# Shaping a minibinder against a bacterial RNase H domain

A lone tyrosine sits on a helix at this site, beside a loop bearing a leucine and neighboring asparagines. It belongs to our target, a bacterial RNase H type-1 domain-containing protein. Every structure and outcome here comes from prediction, and nothing is measured in an assay.

Target sequence: MPNLMLFTDGSVDTKTRVGFGAYLAVENIDSPLSDLLATVKVKPFENTSSTRLELQTLLWAINEVLLANTEQTQRVIIYSDSQNIVGLPARRAGLEQRDYCANSGKRLNNADLYQQFYGMMDRCTCTLIKLDGHKPAREKDTLDKVYALVDKTSRAALRHFNHPRMDYEFR

Starting minibinder, 67 residues: MKKMTFDEFLEKVKYFLAREMGFPPDASEDSSFDYYLDNGYFDIEDLEDLYEIMGFDEFLDWLRNLR

That tyrosine is Tyr114, and the binder's third helix lies against it. Each variant changes the binder and is compared with the reference, the best design so far.

## The helices facing Arg91 and Tyr114

If Glu58His is made, binding is likely to be much poorer. Glu58, on the binder's fourth helix, forms a salt bridge with the target's Arg91. The histidine variant has no reliable placement on the target, so we cannot tell from it whether the lost charge or the added ring matters.

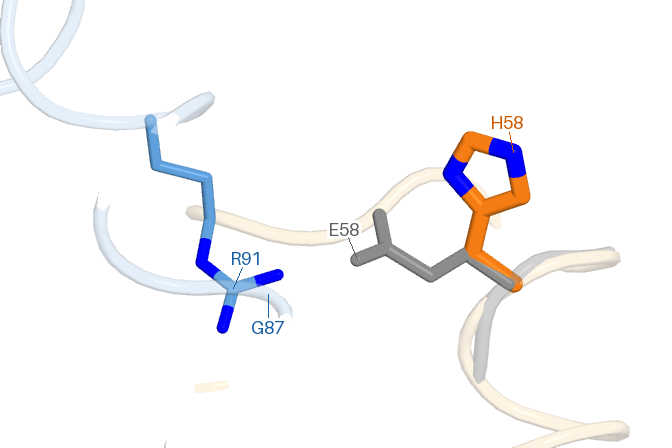
Glu58His laid onto the reference pose near the target's Gly87 and Arg91, with the old side chain gray, the new one orange and target residues blue. These views use one predicted model apiece and draw its polar contacts as dashes; the text goes by what most predictions agree on, which may be fewer bonds.

In the Asp49Phe variant, predicted recognition of the target is far poorer. Asp49, on the third helix, hydrogen-bonds to the target's Asn109 and Tyr114 and to the backbone of Asn109 and Asn110, while resting against Leu108. With phenylalanine, no convincing complex emerges. A large nonpolar ring probably cannot satisfy these polar partners.

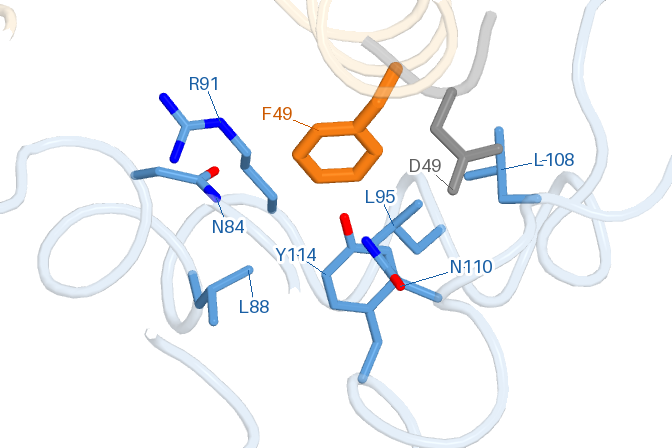
Asp49Phe with the target's Arg91, Leu108, Asn110 and Tyr114.

Ile53Val probably makes a better binder. Isoleucine on the third helix lies against the target's Arg91, Leu95, Leu108 and Tyr114. The smaller valine keeps only Arg91, adding a backbone hydrogen bond to it. The binder's Asp46 gains a hydrogen bond to the target's Thr51, but salt bridges to its Arg52 disappear. The contacts alone do not explain the gain. This variant becomes the reference.

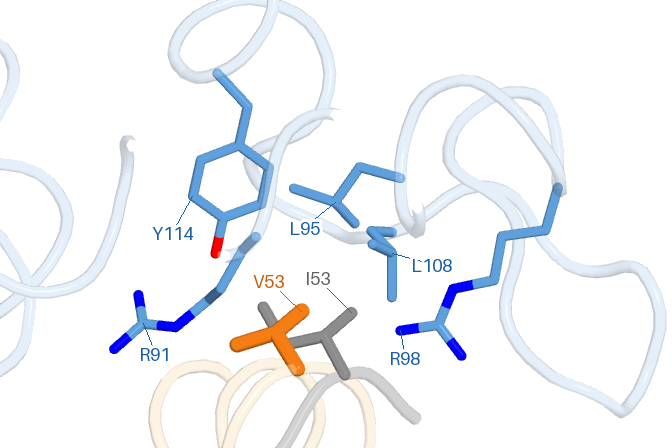
Ile53Val among the target's Arg91, Leu95, Arg98, Leu108 and Tyr114.

## The binder's loop and tail

With Phe42Leu, the binder's predicted hold on the target is tighter. Phenylalanine in the loop before the third helix only grazes the target's Ser50. Leucine's backbone hydrogen-bonds to the target's Thr14, which the binder's Gly40 and Asp43 now also reach, though some contacts with its Leu108 and Asn109 fade. The smaller side chain may let the loop settle differently. Leu42 joins Val53 in the reference.

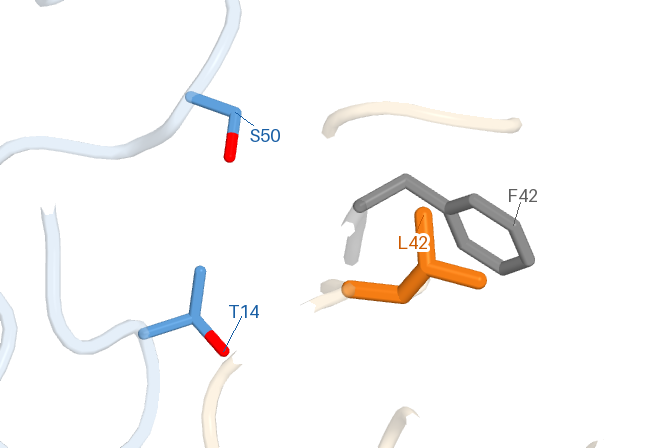
Phe42Leu beside the target's Thr14 and Ser50.

Following Leu66Ile, the modelled complex is about equally stable. Leucine in the binder's tail just brushes the target's Ser50, and isoleucine has no lasting partner. Neighboring tail residues lose contacts at little apparent cost. The reference keeps Leu66.

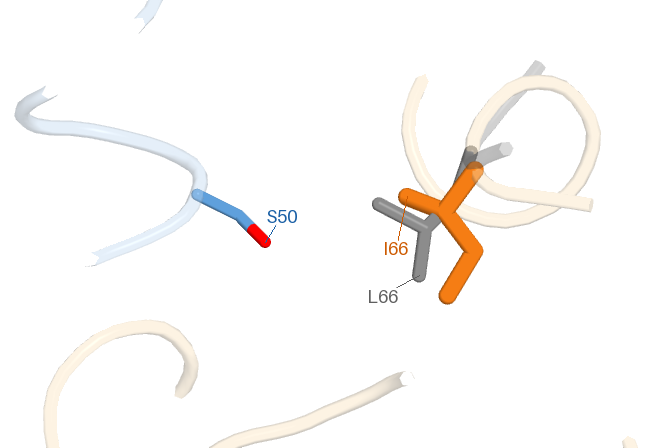
Leu66Ile near the target's Ser50.

## The third helix and the edges of the site

If Glu29Ala, Glu45Asp and Phe56Glu are made together, binding is likely to be much poorer. Positions 29 and 56, on the second and fourth helices, have no stable target contact before or after. On the third helix, the shorter Asp45 keeps a backbone hydrogen bond to the target's Asn109 but loses the salt bridge to Arg17. The binder shifts and its loop loses hydrogen bonds to the target's Thr14. Replacing Phe56 with a charge could also disturb the fold, so no single change can take the blame.

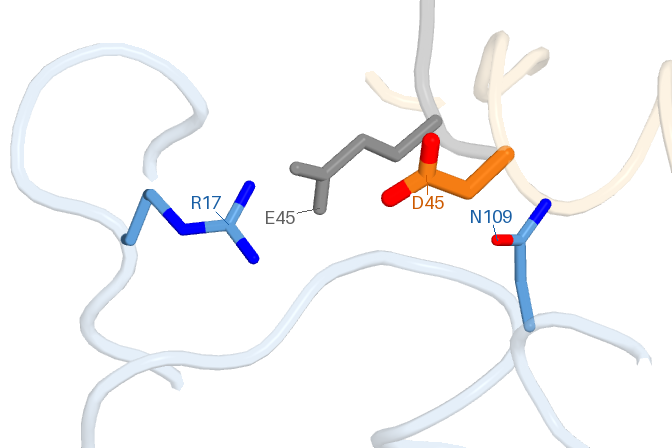
Glu45Asp with the target's Arg17 and Asn109.

In the Glu52Leu variant, predicted recognition is poorer. Both residues, on the third helix, rest on the target's Ala102 and Leu108 and make a backbone hydrogen bond to Arg98. These unchanged contacts leave the decline unexplained.

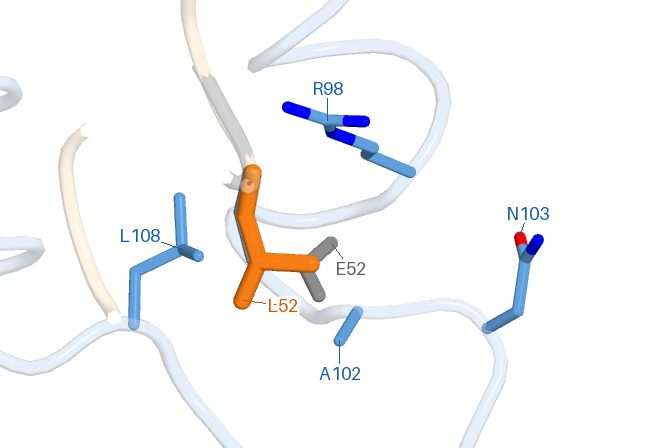
Glu52Leu with the target's Arg98, Ala102, Asn103 and Leu108.

Arg67Gln is probably a neutral change. The binder's terminal arginine forms salt bridges with the target's Asp9 and Asp151, but also sits near the like-charged Arg155. Glutamine gives up those bridges and makes a backbone hydrogen bond to Arg155. Lost attraction and relieved repulsion may cancel. Arg67 stays.

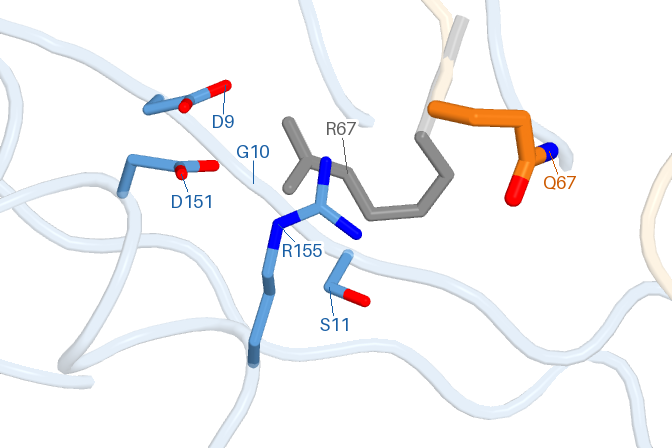
Arg67Gln near the target's Asp9, Asp151 and Arg155.

## Around Thr51 and Gln83

With Asp46His, the predicted hold is looser. Asp46, on the third helix, nestles against the target's Ser49, Ser50 and Thr51, hydrogen-bonding to side chains and backbone there. Histidine keeps a hydrogen bond to Thr51 and leans on Asn84, while the binder moves and its loop loses its hydrogen bonds to the target's Thr14. The ring may be too bulky for this spot.

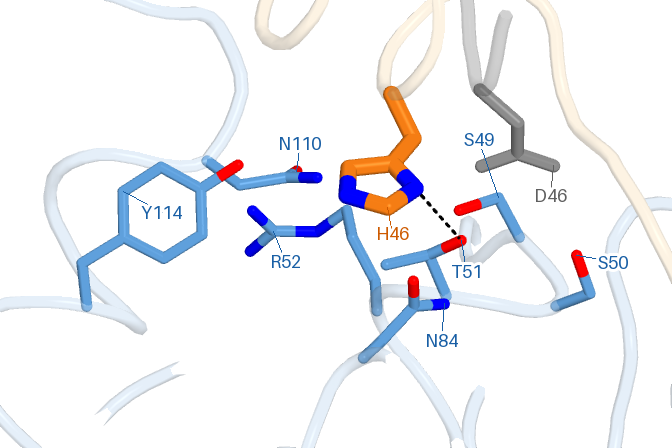
Asp46His beside the target's Ser49, Ser50, Thr51 and Asn84.

Following Leu50Phe, Glu52Tyr and Glu58Leu together, the modelled complex is far less stable. In the reference, Leu50 lies on the target's Thr51 and Asn84, Glu52 on Ala102 and Leu108, and Glu58 bonds with Gln83 and Arg91. The variant adds aromatic bulk and removes charge, and it cannot be placed with confidence. We cannot separate the three effects.

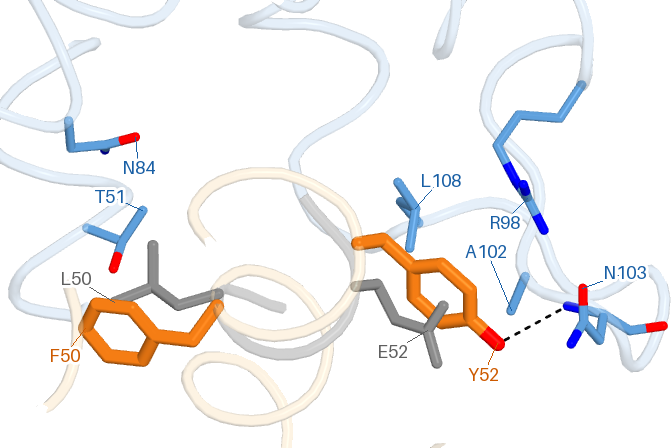
Leu50Phe and Glu52Tyr with the target's Thr51, Asn84, Ala102 and Leu108.

If Glu58Gln is made, binding is likely to be comparable. Glutamine still rests against the target's Gln83, but loses the hydrogen bond to it and the salt bridge to Arg91. That bridge therefore looks dispensable here. Histidine's earlier predicted loss may reflect its shape, although it was tried on a different reference. Glu58 stays.

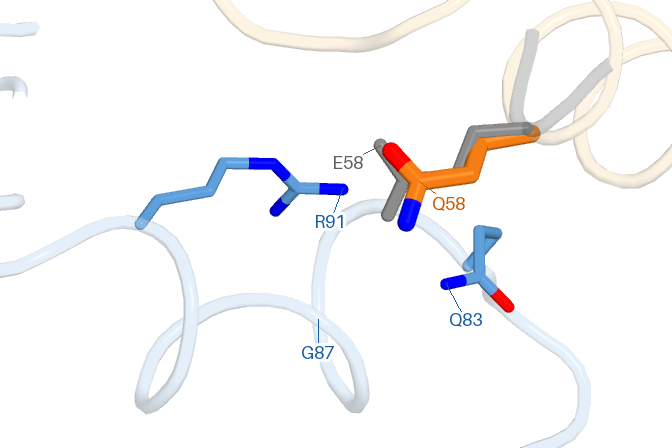
Glu58Gln with the target's Gln83, Gly87 and Arg91.

In the Leu50Ile variant, predicted recognition is poorer. Leucine on the third helix touches the target's Thr51 and Asn84, whereas isoleucine reaches only Thr51. The binder's Met54 also loses touch with the target's Arg91. Isoleucine branches closer to the backbone, which may fit this space less well.

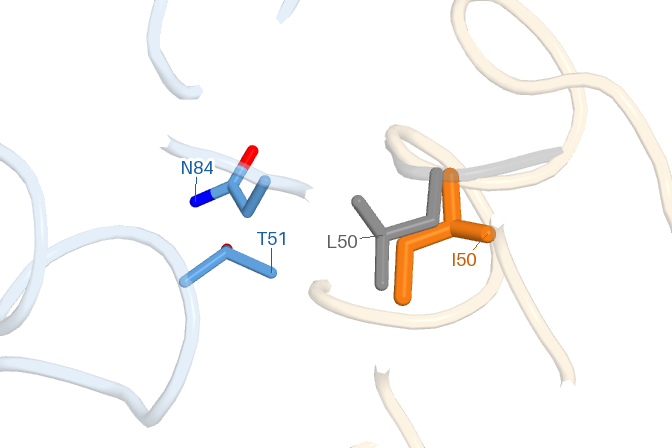
Leu50Ile against the target's Thr51 and Asn84.

Asp26Asn, Asp46Gly and Leu66Ile together probably make a better binder. Position 26, in a loop, has no lasting target contact either way, and position 66 trades a light touch on the target's Ser50 for one on Gln83. Gly46 gives up aspartate's hydrogen bonds and only skims the target's Thr51 and Asn110.

The binder shifts, losing its hydrogen bonds to the target's Thr14. Its Gly40 now bonds to the target's Ser50, its Tyr41 meets His134, and its Asp43 settles against Ser49. Glycine may make room for Asp43, but none of the changes can be credited alone, even though Leu66Ile was neutral earlier. All three enter the reference.

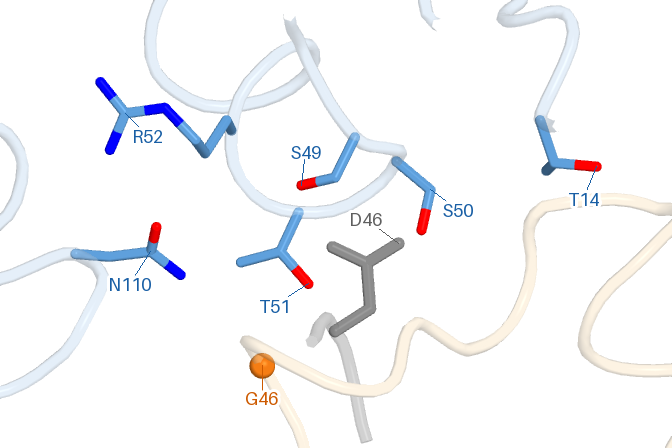
Asp46Gly near the target's Ser49, Ser50, Thr51 and Asn110.

## Along the target's Leu108 and Ser50 loops

With Glu52Tyr, the predicted hold is neither tighter nor looser. Tyrosine keeps glutamate's contact with the target's Ala102 and Leu108 but loses hydrogen bonds to Arg98 and the Asn103 backbone. Elsewhere, the binder's Glu48 gains a salt bridge to the target's Lys106, which may compensate. Position 52 apparently does not require a charge. The reference keeps Glu52.

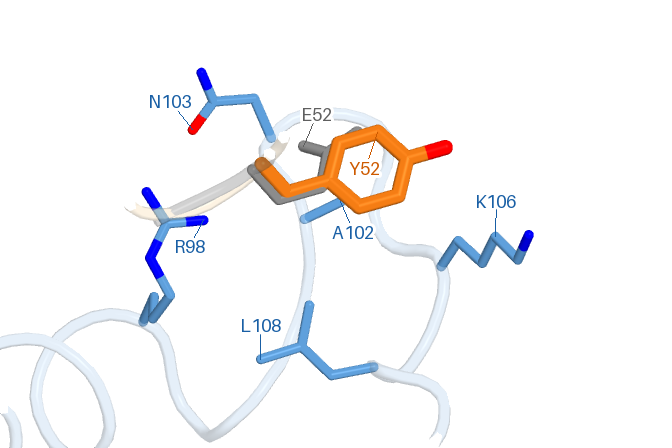
Glu52Tyr with the target's Arg98, Ala102, Asn103, Lys106 and Leu108.

Following Asp49Val, the modelled complex is far less stable. Asp49 still hydrogen-bonds to the target's Asn109, Asn110 and Tyr114 in the reference, while the valine variant finds no dependable pose. Small and large nonpolar replacements fare alike, suggesting that the missing polar group matters more than size.

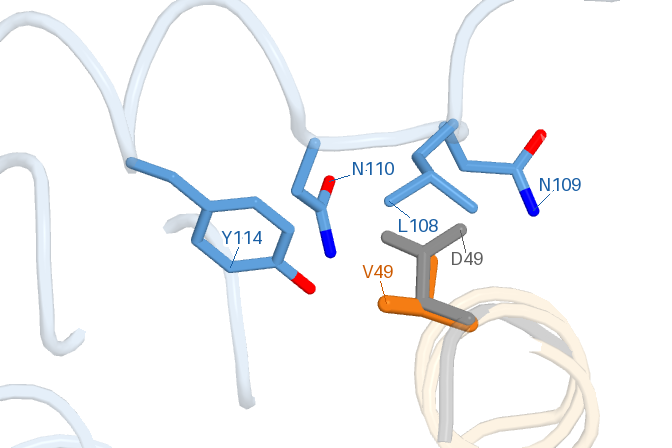
Asp49Val laid onto the reference pose beside the target's Leu108, Asn109, Asn110 and Tyr114.

If Asp43Pro is made, binding is likely to be much poorer. Asp43, in the binder's loop, hydrogen-bonds to the target's Ser50 and Thr51, including the Thr51 backbone. Proline merely rests against Ser49 and Ser50. The binder shifts, and its Tyr41 loses the target's His134. Both the missing carboxylate and proline's rigid backbone could contribute.

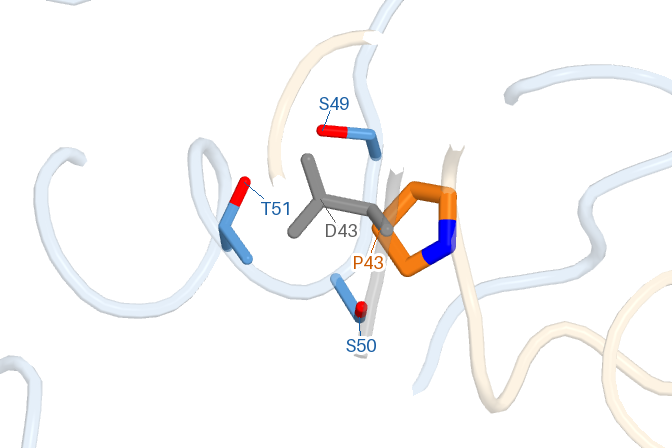
Asp43Pro beside the target's Ser49, Ser50 and Thr51.

## The whole interface

The best design carries Asp26Asn, Phe42Leu, Asp46Gly, Val53 in place of Ile53, and Leu66Ile. Its interface is modelled with confidence, and its predicted binding is far better than that of the starting design.

Final sequence: MKKMTFDEFLEKVKYFLAREMGFPPNASEDSSFDYYLDNGYLDIEGLEDLYEVMGFDEFLDWLRNIR

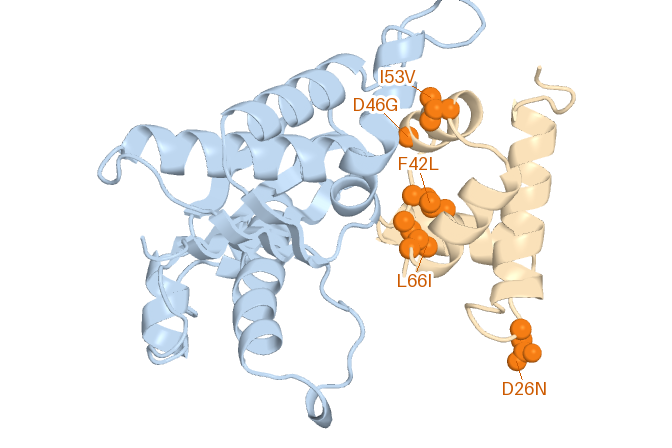
The final complex, with the target pale blue, the binder pale orange and side chains that differ from the start as orange spheres.

The predictions favor a binder anchored by small acidic side chains: Asp49 against the target's Asn109, Asn110 and Tyr114, and Asp43 against its Ser50 and Thr51. Around these anchors they favor valine at 53, facing the target's Arg98 and Leu108, and leucine at 42 and 50. Glycine at 46 and a glutamate at 45 that reaches the target's Arg17 belong to the favored design, though neither was tested in isolation.

There is more freedom at the binder's edges, where the predictions accept glutamate or tyrosine at 52, glutamate or glutamine at 58, and the modest tail changes tried at 66 and 67. They argue against nonpolar residues at 49, proline at 43, histidine at 46 or 58, isoleucine at 50 and leucine at 52.